User: The target is a D-isomer specific 2-hydroxyacid dehydrogenase catalytic domain-containing protein from Actinomycetota: MSVVAYAPDLIDRSKLSAAAPELRFVNRPGDLAAAAVGAELVVVDLARPGVLEVLAEVTAVARVIGFGSHVDRATLEQADAAGCEAMPRSQFFRSLGELLSP

The starting binder is a nanobody: EVQLVESGGGLVQPGGSLRLSCAASRFTSSIKYMYWVRQAPGKGLEWVSEINVLGGFTKYPDSVKGRFTISRDNAKNTLYLQMNSLRPEDTAVYYCAAAKRKPRSPTDSNFDYRGQGTLVTVSS

The two are predicted to dock like this:
């Protein structure tokens, strides 16, 4: 499965790489839409500045899963409204193998 | 395996209300979205409600917005659809559905699980 991710946290990146060794990271939210072309899945850290602003463009071309704080309901709701599959961080990492499997 | 069973359908007069229930035999953490969809006689499927299971966020098409409300009772593994101000055009078989990922289109019949349906008839 071709996966693109924006997740700057080093521990998060390690978990993502372990679950999907061929996963490709982008370094800026502004690069997501271009990198999403042809990707089967895009994964985003919703807590990072700039991510919410680009979600509509990215969801137009790829499936997007976003993870964020379970107490930041406004961010999760805004991401879901933009077409992103928004979920709490703990749920995302608990389900990681299932989510990133073809 | 997840089984979904709808109930609460029936005959109601225009302007009336009904509450539909959808009992899940088990709720798995892999289910991310649940839906009510309906099929009127001779028509295709039409979504009428969506809920993001993890965040509780809801969506409705304009045709039912303000009249229909989706909700869940996690303790009872039950999904509800409260339907108010019913109109004859709401007459349909109503299905509960569940998905492991957000469908590309809510009218997409590629839900992972769907019940057998419950008939709602709105007629004077």
């Amino acid at each position: 499965m071709s996966v693109v991710a924006y997740a700057p946290d080093l521990i998060d990146r390690s978990k993502l790489s372990a679950a999907a060794p061929e996963l490709r990271f982008v370094n800026r939210p502004g690069d997501l839409a271009a990198a999403a072309v042809g990707a089967e899945l895009v994964v985003v850290d919703l807590a990072r500045p700039g991510v919410l602003e680009v979600l509509a463009e990215v969801t137009a071309v790829a499936r997007v899963i976003g993870f964020g704080s379970h107490v930041d309901r406004a961010t999760l709701e805004q991401a879901d409204a933009a077409g992103c599959e928004a979920m709490p961080r703990s749920q995302f990492f608990r389900s990681l193998g299932e989510l990133l499997s073809p | 395996e997840v089984q979904l069973v709808e109930s609460g359908g029936g005959l109601v007069q225009p302007g009336g209300s009904l509450r539909l229930s959808c009992a899940a035999s088990r709720f798995t953490s892999s289910i991310k979205y649940m839906y009510w969809v309906r099929q009127a006689p001779g028509k295709g499927l039409e979504w009428v409600s969506e809920i993001n299971v993890l965040g509780g966020f809801t969506k409705y098409p304009d045709s039912v917005k303000g009249r229909f409300t989706i909700s869940r009772d996690n303790a009872k593994n039950t999904l509800y659809l409260q339907m108010n101000s019913l109109r004859p055009e709401d007459t349909a078989v109503y299905y509960c559905a569940a998905a492991k990922r957000k469908p590309r289109s809510p009218t997409d019949s590629n839900f992972d699980y769907r019940g057998q349906g419950t008939l709602v008839t709105v007629s004077s």

How does it sit on the target?

Reply: All structures and binding effects here are predictions from modelled interfaces, not measurements. Numbering is sequential along each chain, rather than by an antibody scheme.

The binder's Tyr33 in CDR1, Asn52 in CDR2 and Lys102 in CDR3 converge on Asp80, in a target helix. From CDR2, Phe57 rests against that helix, and Leu54 lies on target Met87, Pro88 and Gln91. Like charges meet where binder Glu50 approaches target Asp80 and binder Arg101 approaches target Arg63. This design is the initial reference, the best so far, on which each candidate is built and against which it is judged.

User: What about changing the binder's Phe57 to Trp and Arg101 to Asp?

Reply: Phe57 touches target Arg73, Leu76 and Glu77, while Arg101 in CDR3 leans on target Arg63. The pair is disfavored by the calculation. No reliable pose emerges, and neither substitution can be blamed individually.

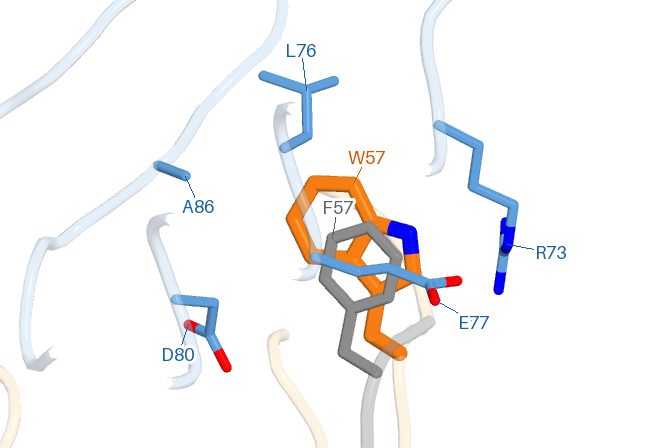
Phe57 to Trp near target Arg73, Leu76 and Glu77, with the old side chain gray, the new one orange and target residues blue. The close-ups each come from a single predicted structure, whose polar contacts are dashed; a bond that most other predictions lack is treated as absent in the text.

User: And Lys32 to Ile?

Reply: This CDR1 lysine only grazes target Met87 and Gln91. The substitution is predicted to be neutral, so the reference stays. Isoleucine brushes target Arg63, Glu85, Met87 and Leu99, and binder Ser29 and Ser30 gain hydrogen bonds to target Glu98, with no evident net benefit.

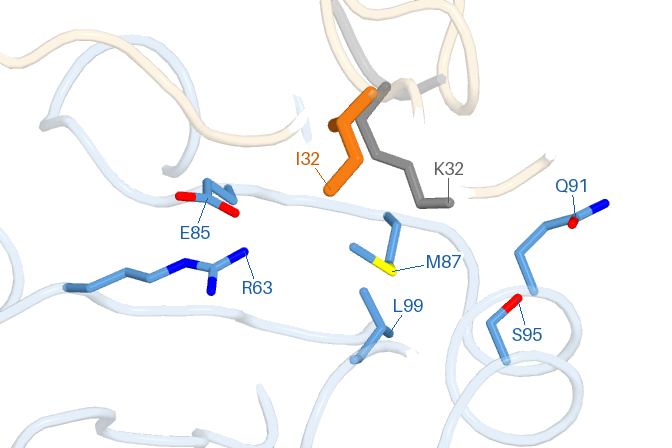
Lys32 to Ile, with target Arg63, Glu85, Met87 and Leu99.

User: What does Tyr33 to Asp do?

Reply: Tyr33 hydrogen-bonds to target Asp80 and rests against Glu85. Predicted affinity is lower, and the pose is uncertain. Losing the ring may hurt, as may placing a carboxylate beside two acidic residues.

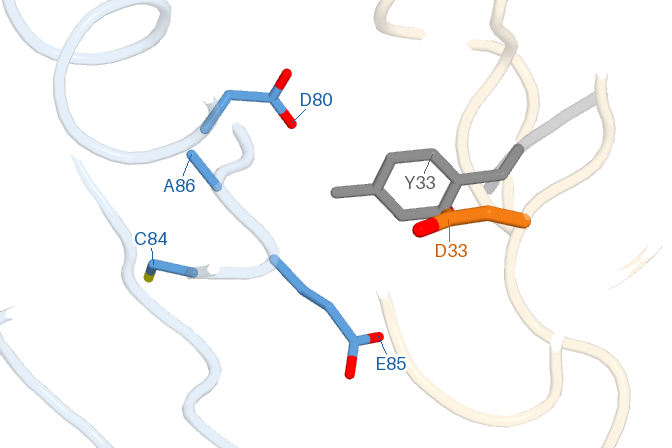
Tyr33 to Asp beside target Asp80 and Glu85.

User: How about Phe57 to Asn?

Reply: The ring covers target Arg73, Leu76 and Glu77. This candidate is predicted to bind more weakly and has no dependable pose. A small polar amide probably cannot replace the ring's broad contact with the helix.

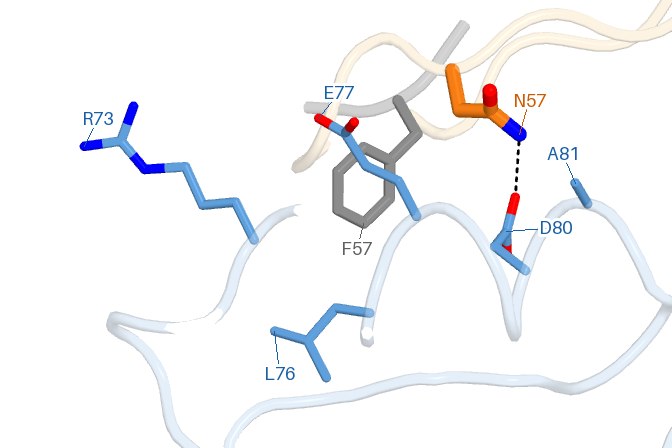
Phe57 to Asn, with target Arg73, Leu76 and Glu77.

User: And Tyr33 to Lys?

Reply: This puts a positive charge where tyrosine meets target Asp80 and Glu85. It is predicted to be deleterious. The model cannot place the binder confidently, which suggests that complementary charge does not make up for the tyrosine's shape.

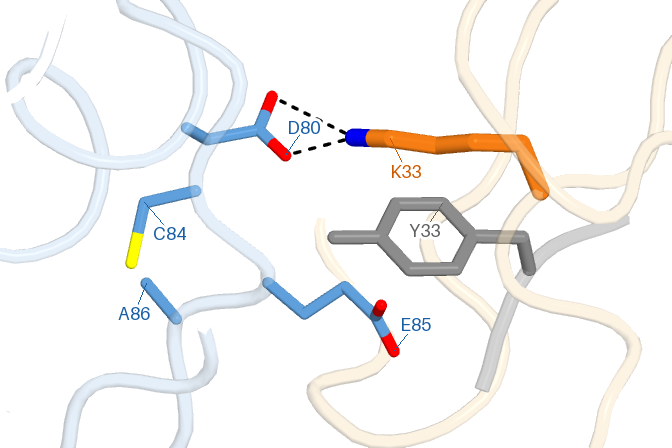
Tyr33 to Lys near target Asp80 and Glu85.

User: What about Gly55 to Leu with Asn110 to Pro?

Reply: Gly55 in CDR2 makes a backbone hydrogen bond to target Arg73, while Asn110 in CDR3 has no persistent target contact. Predicted affinity is much higher, and this candidate becomes the reference. Leu55 keeps the bond and nestles against target Leu76, Ala86 and Pro88, although binder Asn52 loses its hydrogen bond to the Ala86 backbone. Covering that hydrophobic patch is a plausible explanation, but Pro110, also without steady contact, might shape its loop, and the two effects cannot be separated.

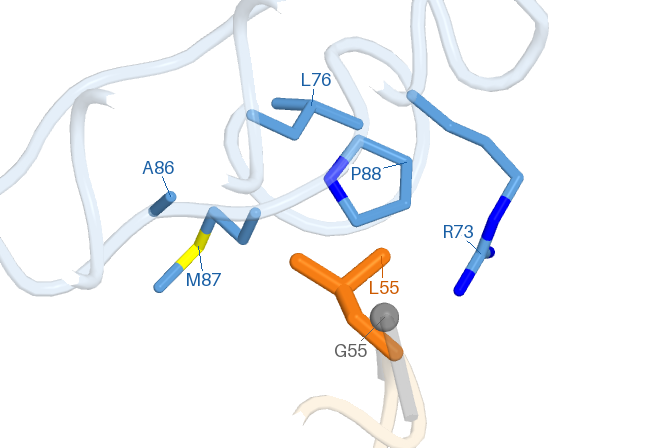
Gly55 to Leu, with target Arg73, Leu76, Ala86 and Pro88.

User: How do Tyr33 to Asn and Lys102 to Ala fare together?

Reply: Both original residues engage target Asp80 and Glu85, with Lys102 forming a salt bridge to Asp80 and also touching Gly83. The calculation strongly disfavors the pair. No convincing pose is found, possibly because the acidic patch loses two partners at once.

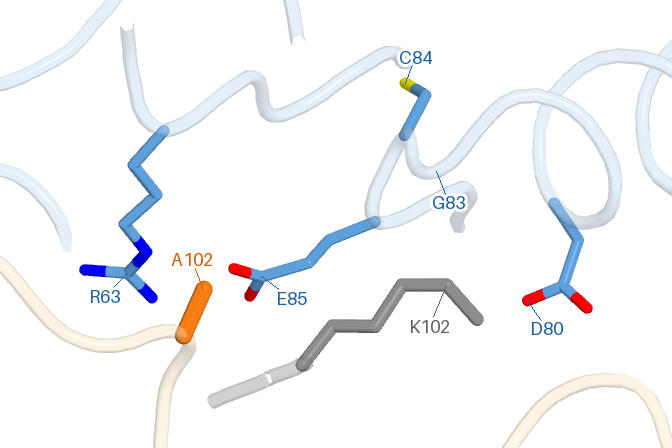
Lys102 to Ala, overlaid on the reference pose, with target Asp80, Gly83 and Glu85.

User: And Leu55 to Phe with Arg101 to Thr?

Reply: Leu55 covers target Leu76, Ala86 and Pro88, and Arg101 adjoins target Arg63. The combination is predicted to be harmful. Phe55 keeps leucine's contacts and adds target Met87, while Thr101 touches Arg63 without the charge conflict. Binder Lys59 gains a hydrogen bond to the target's Ala81 backbone, but binder Leu54 leaves Gln91. These contacts do not readily explain the result.

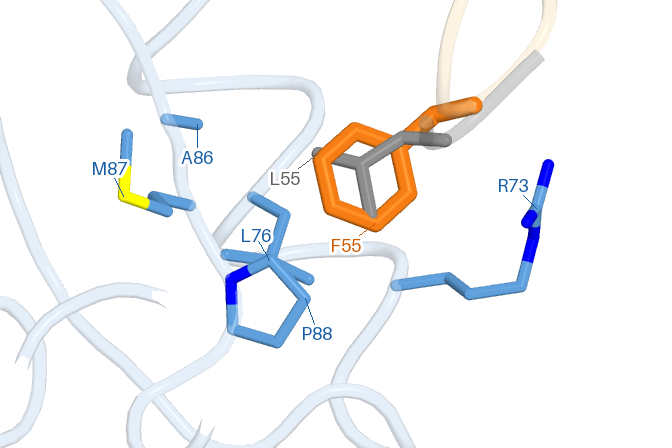
Leu55 to Phe beside target Leu76, Ala86, Met87 and Pro88.

User: What about Tyr33 to Leu plus Phe57 to His?

Reply: Tyr33 meets target Asp80 and Glu85, and Phe57 now spans target Arg73, Leu76, Glu77 and Asp80. This candidate is predicted to bind far more weakly. Its pose is unresolved, and losing either the tyrosine or the nonpolar phenyl ring could contribute.

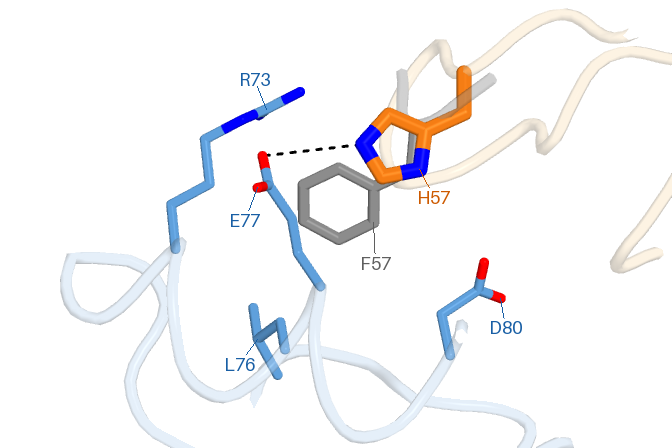
Phe57 to His, with target Arg73, Leu76, Glu77 and Asp80.

User: What happens with Lys102 to Phe?

Reply: Lys102 bonds to both the carboxylate and backbone of target Asp80, lies along Gly83 and Glu85, and makes a backbone hydrogen bond to Glu85. Predicted affinity is lower. Phenylalanine preserves the Gly83 and Glu85 contacts but gives up Asp80, the likely cost. Binder Lys59 forms its own salt bridge to Asp80, apparently without compensating.

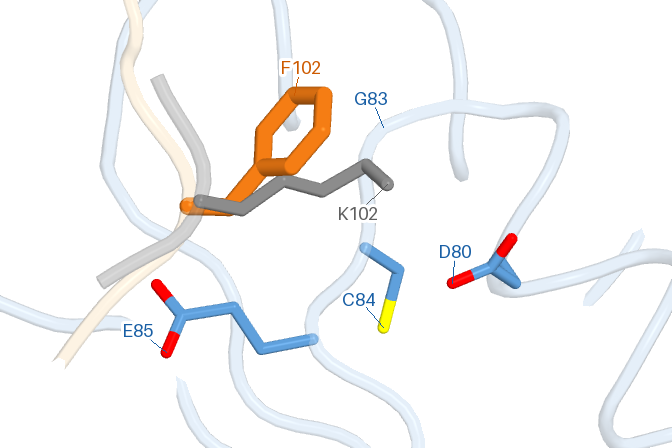
Lys102 to Phe near target Asp80, Gly83 and Glu85.

User: And Leu55 to Trp with Phe57 to Tyr?

Reply: Leu55 sits on target Leu76, Ala86 and Pro88, with Phe57 alongside on the helix. The pair is predicted to be strongly deleterious. Both side chains grow, so crowding is possible, but there is no trustworthy pose to confirm it.

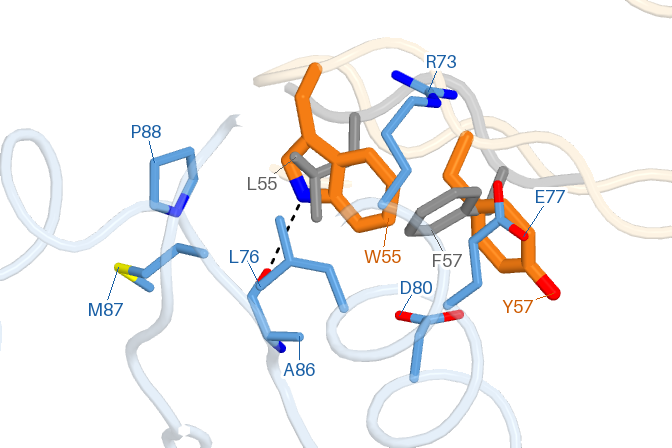
Leu55 to Trp and Phe57 to Tyr, with target Arg73, Leu76, Glu77 and Pro88.

User: How about Lys102 to Asn?

Reply: The lysine pairs with target Asp80 and runs along Gly83 and Glu85. Much weaker binding is predicted. Asparagine retains the Glu85 contacts and hydrogen-bonds to the Gly83 backbone, while binder Lys59 again takes over the salt bridge. Together with phenylalanine, this suggests that position 102 needs both reach and positive charge.

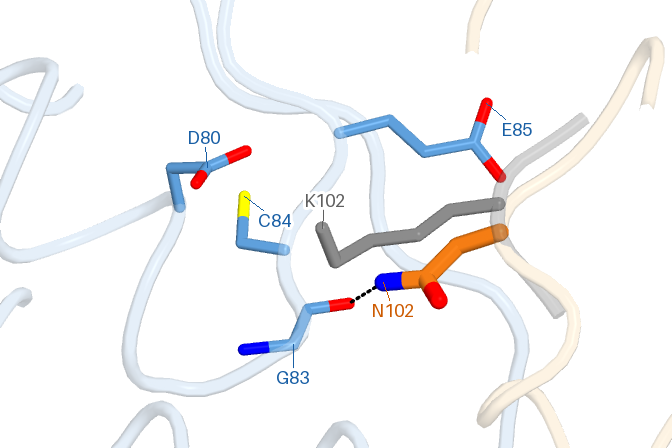
Lys102 to Asn beside target Asp80, Gly83 and Glu85.

User: What does Lys32 to Arg do?

Reply: In the current reference, Lys32 has no lasting target contact. The substitution is predicted to be beneficial and is carried forward. Arginine just reaches target Met87 and Leu99, while binder Lys102 loses its hydrogen bond to the target's Asp80 backbone. Such light contacts leave the gain largely unexplained.

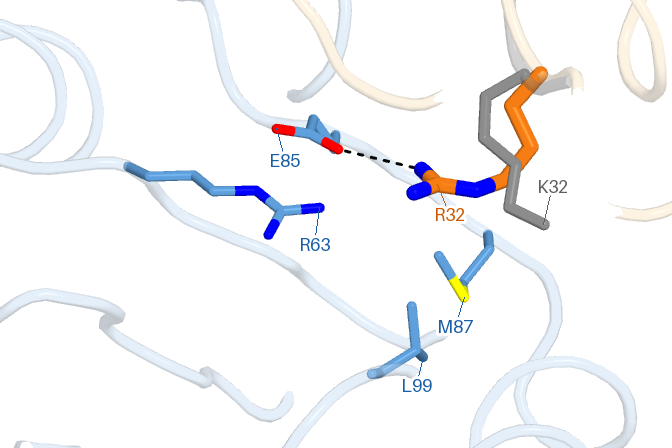
Lys32 to Arg, with target Arg63, Glu85, Met87 and Leu99.

User: And Tyr33 to Lys in this reference?

Reply: Here tyrosine simply rests on target Glu85. Predicted affinity is far lower. Lys33 forms a salt bridge with target Asp80, but binder Lys102 loses its own, along with its backbone bond to Glu85. Binder Arg32 settles against Glu85, and binder Leu54 shifts from target Pro88 to Met87. The new lysine seems to displace an existing interaction instead of adding one.

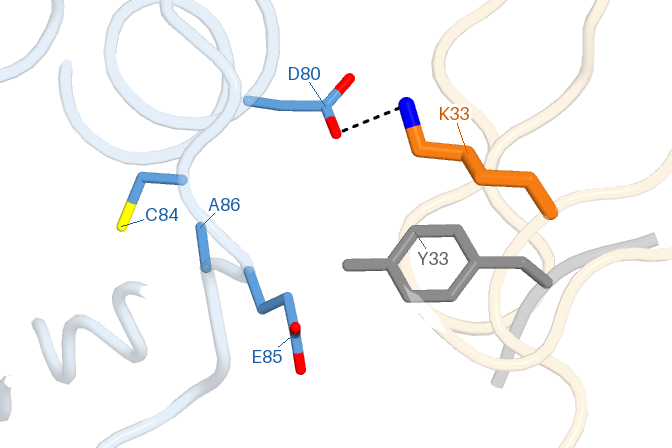
Tyr33 to Lys, with target Asp80, Cys84, Glu85 and Ala86.

User: What about Asn52 to Arg?

Reply: Asn52 hydrogen-bonds to target Asp80. The substitution is disfavored by the calculation. Arginine bonds to the target's Ala86 backbone instead, and binder Lys59 pairs with Asp80. Binder Lys102 and Arg104 lose hydrogen bonds to target Glu85 and Ala60, respectively, so the longer side chain may disturb how CDR3 sits.

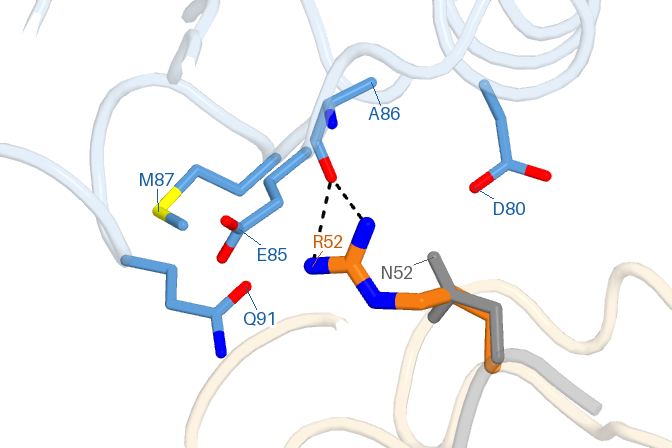
Asn52 to Arg near target Asp80, Glu85 and Ala86.

User: How does Tyr33 to Ile fare?

Reply: This replaces the ring lying against target Glu85. It is predicted to be very harmful, and the binder finds no reliable placement. Hydrophobic bulk alone appears to be a poor replacement for tyrosine.

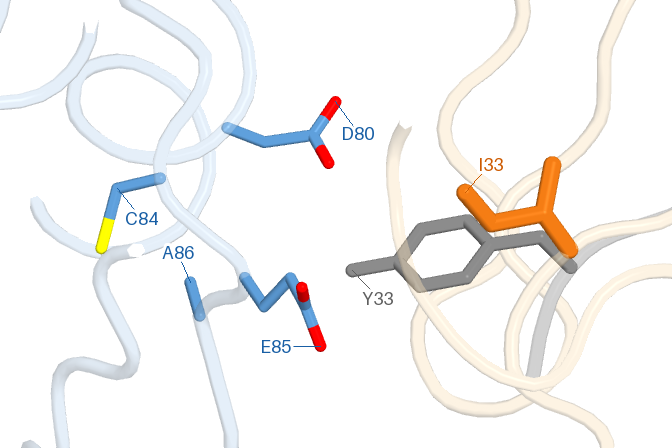
Tyr33 to Ile beside target Asp80 and Glu85.

User: And Pro103 to Leu?

Reply: Pro103 in CDR3 makes no consistent contact with the target. The candidate is predicted to bind more tightly and becomes the reference. Leucine makes no steady contact either, and binder Arg104 loses a hydrogen bond to the target's Ala60 backbone. The contacts offer no explanation, though removing proline may let the loop settle differently.

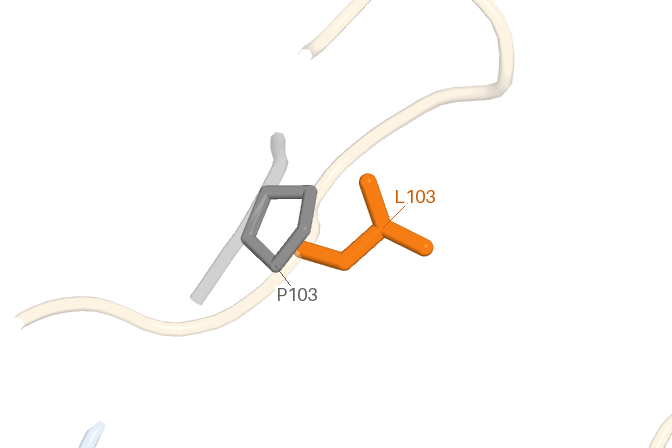
Pro103 to Leu, with no target residue near enough to show.

User: What about Lys100 to Glu?

Reply: This CDR3 lysine skims target Arg63, Glu85 and Glu98. The charge reversal is predicted to be neutral and is not kept. Glutamate still brushes Arg63 and Glu85, probably too lightly for its charge to matter much.

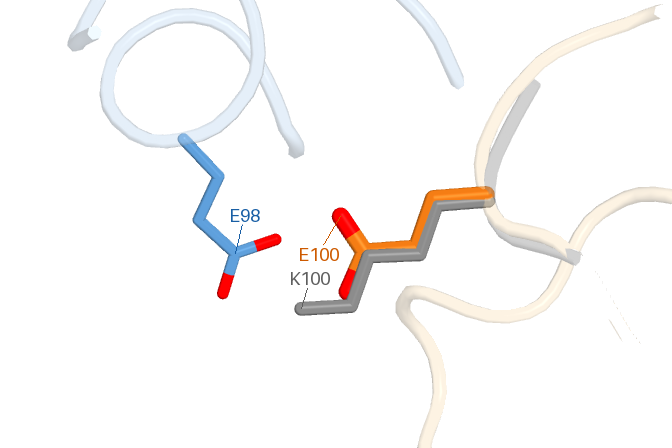
Lys100 to Glu, with target Glu98.

User: Which design comes out best overall?

Reply: It combines Lys32 to Arg, Gly55 to Leu, Pro103 to Leu and Asn110 to Pro. Its predicted affinity is much higher than the starting design's, and its interface is modelled with confidence.

Its sequence is: EVQLVESGGGLVQPGGSLRLSCAASRFTSSIRYMYWVRQAPGKGLEWVSEINVLLGFTKYPDSVKGRFTISRDNAKNTLYLQMNSLRPEDTAVYYCAAAKRKLRSPTDSPFDYRGQGTLVTVSS

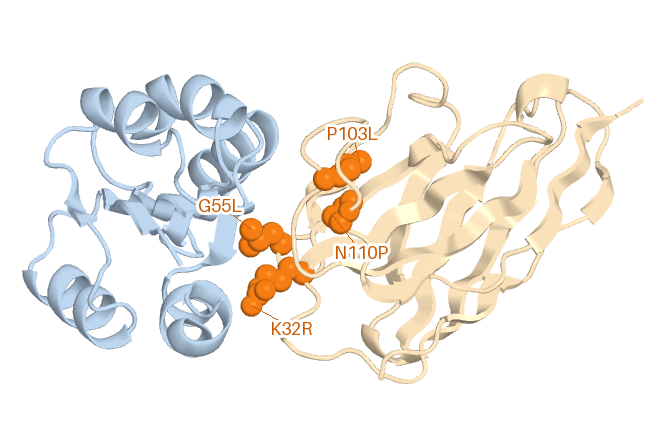
The final complex, with the target pale blue, the binder pale orange and the substituted side chains as orange spheres.

User: What does this target want from a binder?

Reply: The predictions favor hydrophobic coverage beside a precisely placed positive charge. In CDR2, that means leucine at 55 over target Leu76, Ala86 and Pro88, although its benefit is seen only together with binder Pro110. Binder Phe57 lies along the helix, and Leu54 adds contact with target Pro88. At the acidic patch, they favor binder Tyr33 against target Glu85, and the long, positive Lys102 paired with target Asp80.

Around that core, they prefer leucine at binder position 103, perhaps for loop shape, and arginine at 32, which in the final model forms a salt bridge with target Glu98 despite lying near Arg63. Binder Arg101 and Arg104 rest against target Arg63, and Arg104 also hydrogen-bonds to the target backbone at Thr59 and Ala62.

The predictions argue against replacing the binder's Tyr33, Phe57 or Lys102, and against adding positive residues at 33 or 52 merely because the target is acidic there. Aromatic residues at 55 also look unpromising, though they appear only alongside other substitutions.